Mutating a helical minibinder against ribonuclease VapC

The starting design was a 77-residue minibinder that laid two helices against ribonuclease VapC from Actinomycetes.

Target sequence: MTDHPLELPDVNVLLALMSPSHEFHSPAMAWFRGTARFGTTVVTELGLLRLLLNPAVMGQRLDGAYARAMLRSVRADARHSVVSDTSSLAEPVIDVVGLVGHKQVTDLHLVNLAASVGARLVTFDRRVRGLVPQSNDYVVTL

Starting binder sequence: MKISKEEAKKQVKKFEEQLDEFLQLVKKDKSLSEKEKRRILKFGFNTIWFLSSAAMEEDSPYYKKAEKILKKYESLS

The predicted pose of the binder on its target:
């Protein structure tokens, strides 16, 4: 009925959603309750699994079976779809003049992916929007 | 609701399956103490609940059915 752009939460939004004690759990949940369509892709799923397996991040030890069960729960939501990723920063659809440091690579990749499939990257990081001129249609900051 | 009634019905069924699978994973893990099992079950049941119920309206029969299922599984932990 209502067409809504696909939202692509970054790894930190997914982590906050999974961690009730996380300082940003409430805004992650508010976003999740309100989104009509969201996706995951190989980069965000791998990043989520790595963080779920890190006891310093989770405050408890979770081994691979439990981490995979949590990822399955995200993917089971009726609003979820897998975003195929054939994109590359070697042939970007966004302006990548902001790629000046190694720590920006994943963020720029995800903005480029979102732009290439008509999705919006969802992030807590206010600086991501500043990495790409005219990216306001591709980035949602929580 | 953000999802159809048909999707919500399927999501409740998936929710129950996920809770059961998670319970079995924890119950058969011999490396965990009983205290660790309770902590992990609480984490997993709550997370699966948050994710499964977010798209449903709180007054819908599907949300209420999922709540009843959650309470059943909490009593088993």
């Amino acid at each position: 009925m209502t067409d809504h752009p696909l939202e692509l939460p970054d790894v930190n939004v997914l982590l906050a959603l999974m961690s009730p004690s996380h300082e940003f759990h409430s805004p992650a949940m508010a976003w999740f309750r309100g989104t009509a369509r969201f996706g995951t892709t190989v980069v965000t799923e791998l990043g989520l699994l790595r963080l779920l397996l890190n006891p310093a991040v989770m405050g408890q030890r979770l081994d691979g079976a439990y981490a995979r069960a949590m990822l399955r729960s995200v993917r089971a939501d009726a609003r979820h779809s897998v975003v195929s990723d054939t994109s590359s920063l070697a042939e970007p659809v966004i302006d990548v003049v902001g790629l000046v440091g190694h720590k920006q690579v994943t963020d720029l990749h995800l903005v480029n992916l979102a732009a290439s499939v008509g999705a919006r990257l969802v992030t807590f990081d206010r600086r991501v929007r500043g990495l790409v001129p005219q990216s306001n249609d591709y980035v949602v900051t929580l | 609701m953000k999802i159809s009634k048909e999707e919500a019905k399927k999501q409740v069924k998936k929710f129950e399956e996920q809770l059961d699978e998670f319970l079995q994973l924890v119950k058969k893990d011999k490396s965990l103490s009983e205290k660790e099992k309770r902590r992990i079950l609480k984490f997993g049941f709550n997370t699966i609940w948050f994710l499964s119920s977010a798209a449903m309206e709180e007054d819908s029969p599907y949300y209420k059915k999922a709540e009843k299922i959650l309470k059943k599984y909490e009593s088993l932990s």

The binder's second helix placed Phe43, Thr47, Phe50 and Leu51 on a largely hydrophobic target surface that included Met18, Phe32 and Met70. Its first helix gathered Phe22, Leu25 and Val26 around the target's Tyr66, and used Gln11 to form a hydrogen bond with the backbone of target Ala78. All of these complexes were computer models, so the structures and binding outcomes are predictions rather than measurements. Each trial mutated the working design, meaning the best binder so far.

Trial 1 made the mutation Arg39→Pro in the second helix, and predicted affinity decreased. Both residues only grazed the target's Gln60, and binder Ile40 gained a contact with target Tyr66, so the contacts do not explain the decline. Proline cannot donate a backbone hydrogen bond and may have strained the helix.

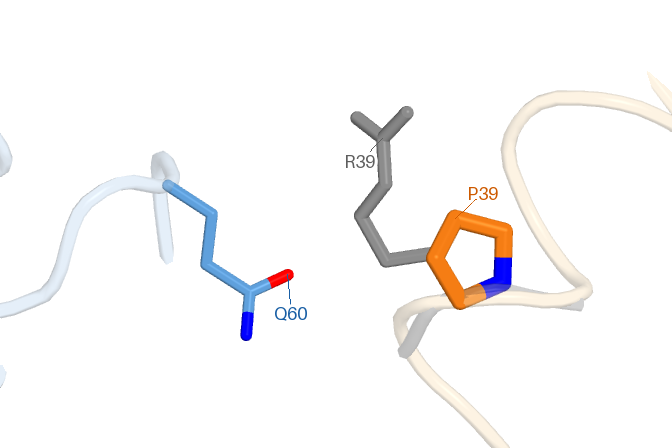
Arg39→Pro beside target Gln60, with the old side chain in gray, the new one in orange and the target in blue. In every panel, a dashed line is a polar contact in that particular model; some don't hold up in repeat predictions, and the text doesn't count them.

With Thr47→Leu + Leu51→Asn, trial 2 sent computed binding down sharply. Thr47 had rested on the target's Met18 and Met70, and Leu51 among its Leu17, Met18, Phe32, Ser73 and Val74. The variant could not be placed reliably. Burying a polar amide among those mostly oily residues is a plausible cause, although neither mutation was tested alone.

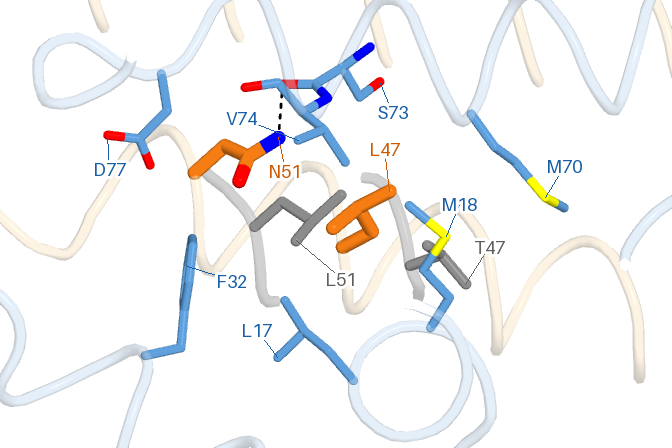
Thr47→Leu + Leu51→Asn with target Leu17, Met18, Phe32, Met70 and Val74.

Trial 3 combined Lys2→Ile + Leu51→Phe, and the modelled interface improved greatly. In the N-terminal loop, Ile2 kept the contact with target Gly34 and added Ala36 and Arg79. Phe51 retained all of leucine's partners and also reached target Leu14, suggesting that the ring filled the hydrophobic pocket more fully. Binder Arg39 gained a hydrogen bond to target Gln60, while binder Gln18 lost its bond to target Ser73. The credit cannot be divided between the mutations, and both entered the working design.

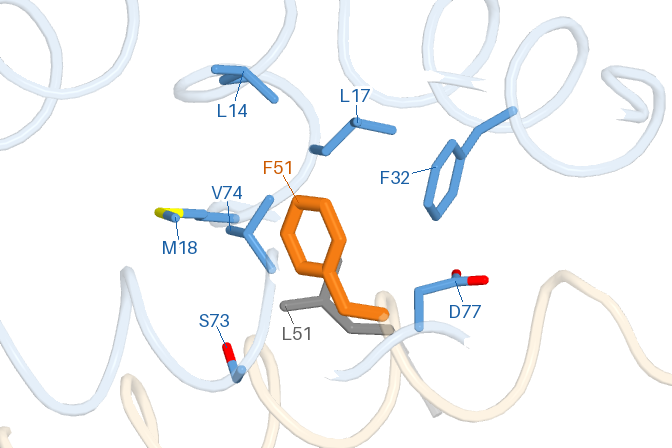
Leu51→Phe among target Leu14, Leu17, Met18, Phe32 and Val74.

Leu25→Ile + Asp29→Glu, in the first helix and the loop after it, was predicted to impair binding severely in trial 4. Ile25 still touched target Tyr66 but no longer Ala65. Glu29 lost aspartate's hydrogen bond and packing with Tyr66, yet stayed near the negative charge of target Asp63. The pair apparently gave up useful contacts without relieving the repulsion, and was dropped.

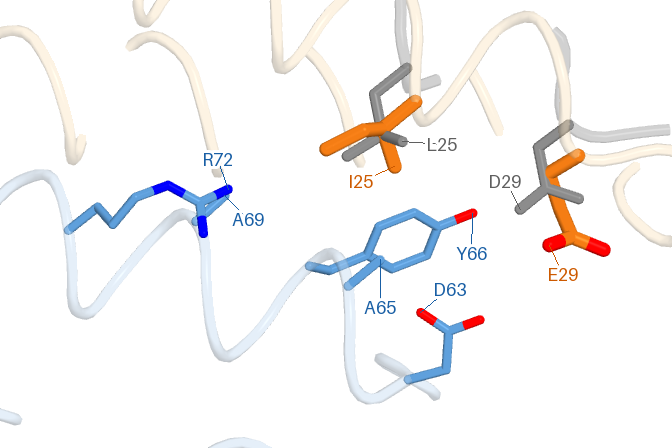
Leu25→Ile + Asp29→Glu near target Asp63, Ala65 and Tyr66.

In trial 5, Thr47→Pro + Phe50→Leu brought a large decrease in predicted affinity. Pro47 kept target Met70 but lost Met18. Phe50 had touched the target's Met18, Pro20, His25 and Met29, whereas Leu50 met Leu17, Met29 and Phe32. A proline inside the second helix is the likelier culprit, though this trial did not isolate it.

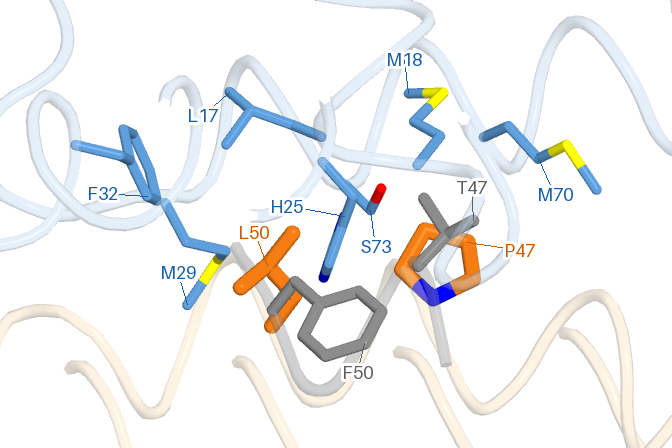
Thr47→Pro + Phe50→Leu with target Leu17, Met18, Met29, Phe32 and Met70.

Trial 6 paired Gln11→Leu + Ala54→Leu, and computed binding went far down, with no dependable docking arrangement. Leucine's side chain cannot reproduce Gln11's hydrogen bond to the backbone of target Ala78. Ala54, just past the second helix, had sat against target Phe32 and Arg33, where extra bulk may not fit. Either mutation could have been responsible.

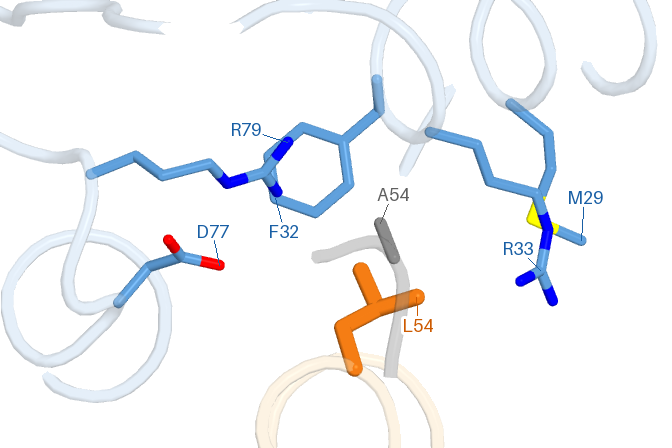
Ala54→Leu beside target Met29, Phe32 and Arg33.

Ile2→Met + Ala54→Val followed in trial 7, and the modelled interface deteriorated markedly. Where Ile2 had packed against target Gly34, Ala36 and Arg79, Met2 only brushed Arg33, Thr35 and Arg79. Val54 kept alanine's partners, but binder Phe51 lost target Leu14, and binder Arg39 lost its hydrogen bond. A looser N-terminus, crowding at position 54, or both could account for this.

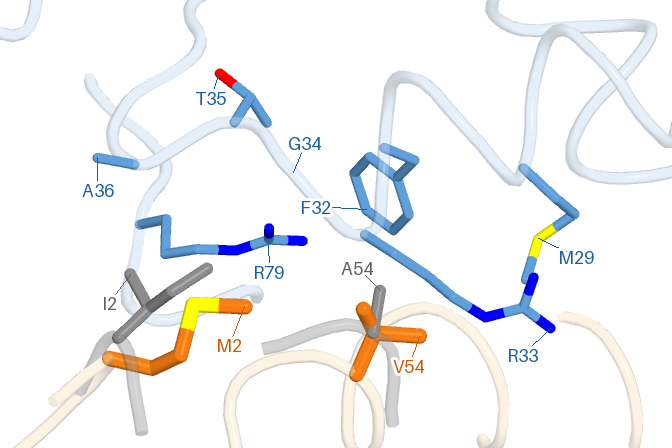
Ile2→Met + Ala54→Val with target Phe32, Arg33, Gly34, Ala36 and Arg79.

Trial 8 tested Gln11→Phe alone, and predicted affinity decreased steeply. The ring lay against target Asp77 and Ala78, but the backbone hydrogen bond was gone, and the binder's nearby Ile2 and Ile3 shed contacts. Added packing seems to have been a poor substitute for that polar link.

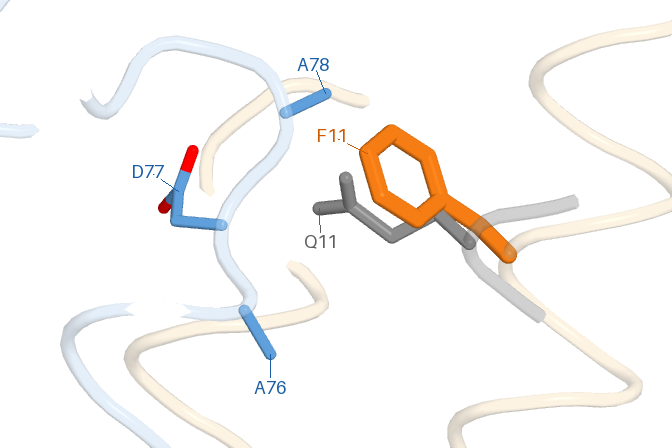
Gln11→Phe next to target Ala76, Asp77 and Ala78.

At the same position, Gln11→Lys in trial 9 was predicted to impair binding heavily. The model gave no trustworthy placement from which to read new contacts. Lysine can donate hydrogen bonds and target Asp77 was nearby, so the result suggests that the site preferred the particular reach and geometry of glutamine's neutral amide.

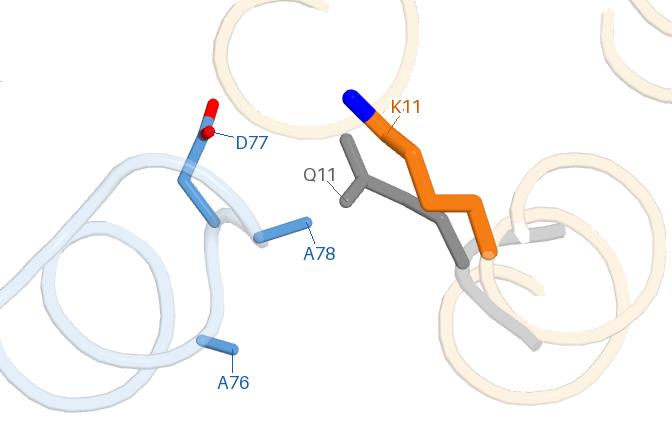
Gln11→Lys alongside target Ala76, Asp77 and Ala78.

Trial 10 introduced Asn46→Val in the second helix, and computed binding went down a long way. Asparagine had only skimmed target Pro20, whereas valine packed against it. Meanwhile binder Ile2 lost target Arg79, and binder Phe51 lost target Leu14. The new contact may have shifted the binder, but these small changes do not readily explain so large a drop.

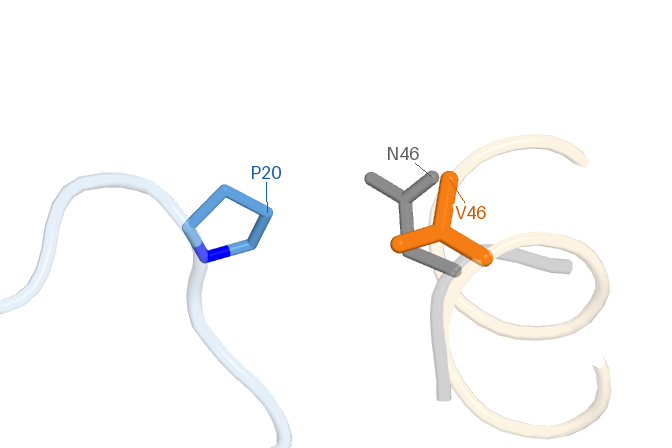
Asn46→Val beside target Pro20.

After Phe22→Ile in trial 11, the modelled interface deteriorated. The ring on the first helix had spanned target Tyr66, Ala69 and Met70, and the smaller isoleucine no longer reached Ala69. Contacts around the binder's N-terminus also rearranged. A broad aromatic face probably covers this part of the target helix better.

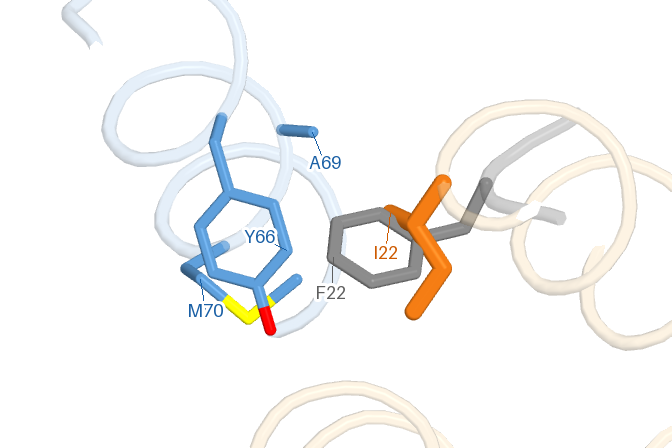
Phe22→Ile against target Tyr66, Ala69 and Met70.

Trial 12 put Gln18→Trp + Val26→Leu on the first helix, and predicted affinity decreased greatly. Gln18 had touched target Ser73, and Val26 target Tyr66, but the variant's position on the target was uncertain. Both replacements are larger, so either may have crowded a closely fitted surface.

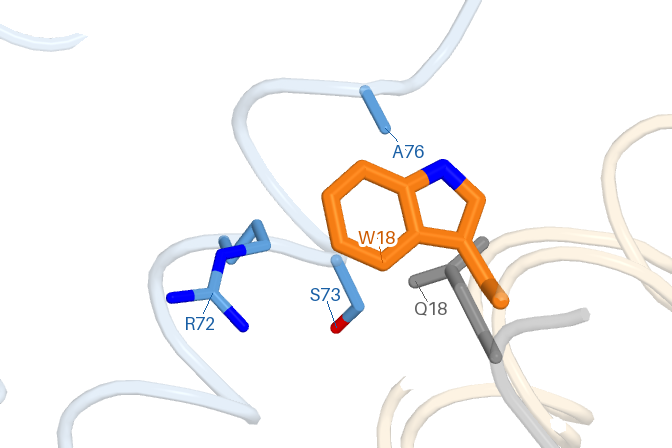
Gln18→Trp near target Arg72, Ser73 and Ala76.

With Arg39→Leu in trial 13, computed binding went down. Arginine's hydrogen bond to target Gln60 gave way to a glancing contact, and the binder's Phe43 and Phe51 lost target Leu52 and Leu14, respectively. Since helix-friendly leucine fell short just as proline had, the long polar side chain itself may matter here. The working design was still the one from trial 3.

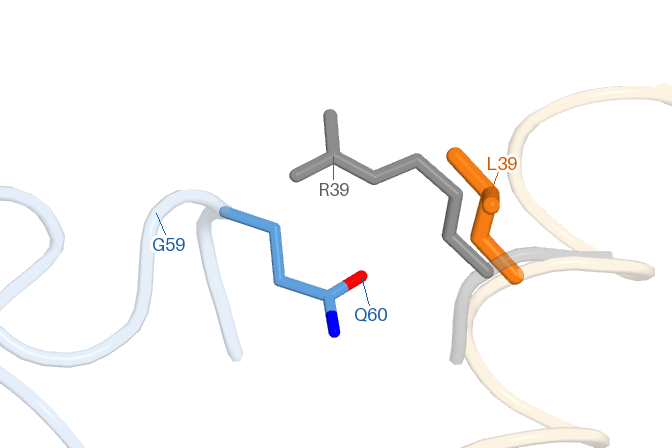
Arg39→Leu beside target Gly59 and Gln60.

Trial 14 made the mutation Phe50→Ile, and predicted affinity increased. Isoleucine gave up the ring's contacts with target Met18, Pro20 and His25, kept Met29 and added Phe32. Binder Phe51 now reached target Phe38, while binder Gln11 gained a hydrogen bond to the backbone of target Ala76 and a contact with Asp77. A smaller side chain may have let the rest of the binder settle more closely, which would also fit proline being the main problem in trial 5. Ile50 joined the working design.

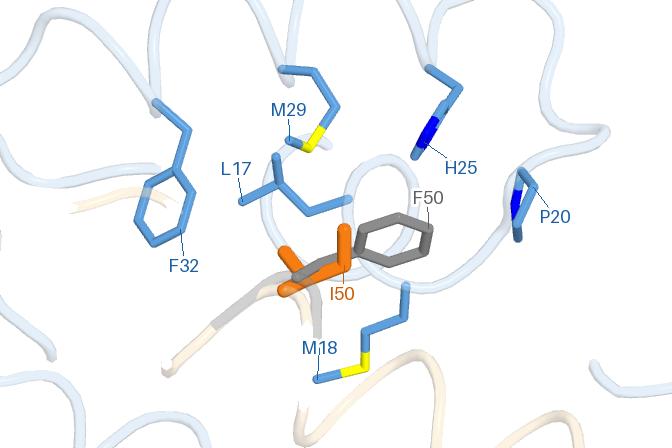
Phe50→Ile with target Met18, Pro20, His25, Met29 and Phe32.

Ile3→Tyr, in the N-terminal loop, left computed binding essentially unchanged in trial 15. Tyrosine preserved the packing against target Ala78 and Arg79 and added a hydrogen bond to Asp77. That bond may merely have replaced similar ones with water. The working design kept Ile3.

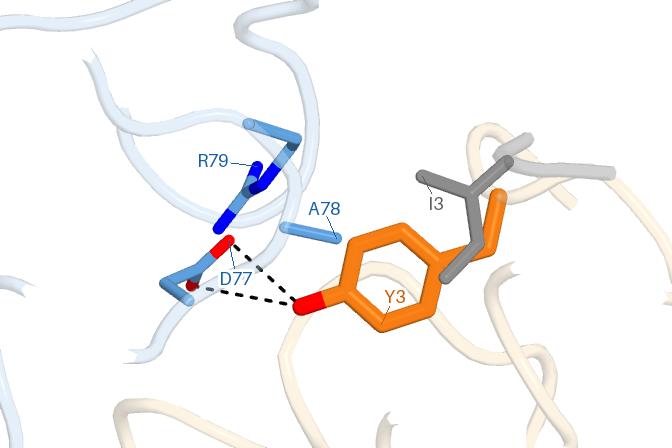
Ile3→Tyr next to target Asp77, Ala78 and Arg79.

In trial 16, Gln11→Phe + Glu36→Leu was predicted to impair binding drastically, and no reliable bound arrangement emerged. Glu36, on the second helix, had made no consistent target contact, whereas Gln11 had bonded to the backbone of target Ala76 and Ala78. Given trial 8, the loss of glutamine is the likely cause, though Leu36 may have contributed.

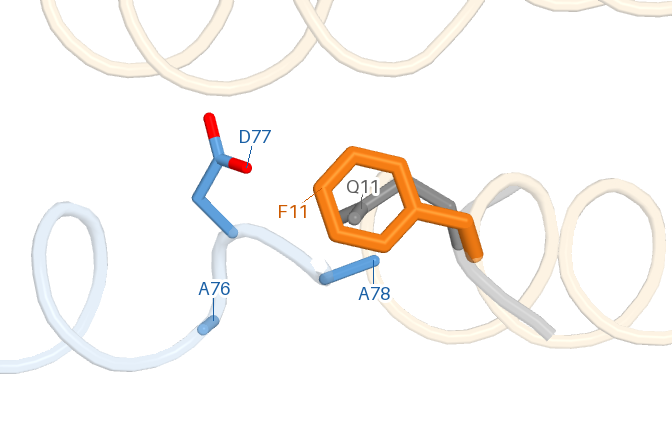
Gln11→Phe near target Ala76, Asp77 and Ala78, with the variant overlaid on the earlier design's pose.

The best design overall came from trial 14. It carried Lys2→Ile + Phe50→Ile + Leu51→Phe, had a confidently modelled interface, and was predicted to bind far better than the starting design.

Final binder sequence: MIISKEEAKKQVKKFEEQLDEFLQLVKKDKSLSEKEKRRILKFGFNTIWIFSSAAMEEDSPYYKKAEKILKKYESLS

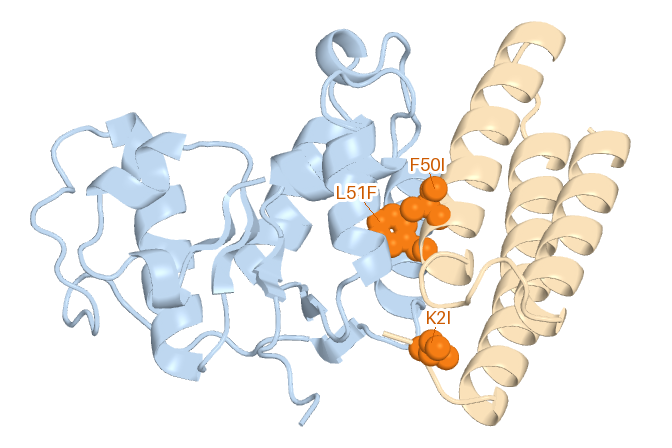
The final complex, with the target in pale blue, the binder in pale orange and side chains that differ from the start as orange spheres.

Against this target, the predictions favor a second helix that fills the hydrophobic surface around VapC's Met18, Phe32 and Met70. The best combination set an aromatic ring at binder position 51 beside a smaller, branched isoleucine at 50, supported by Phe43, Thr47 and a compact Ala54. Around target Tyr66, they favor keeping the binder's broad Phe22 ring, along with Leu25, Val26 and the hydrogen-bonding Asp29, although the latter three were changed only in pairs. Ile2 is less certain, since it arrived with Phe51 and was not among the final model's steady contacts.

The predictions also favor specific polar links: a glutamine at binder position 11 to bond with the backbone of target Ala76 and Ala78, and an arginine at 39 to reach target Gly59 and Gln60. They argue against trading these residues or Asn46 for hydrophobic ones, and against lysine at 11. More tentatively, they discourage proline in the second helix, a polar residue at 51, and extra bulk at 18, 26 or 54.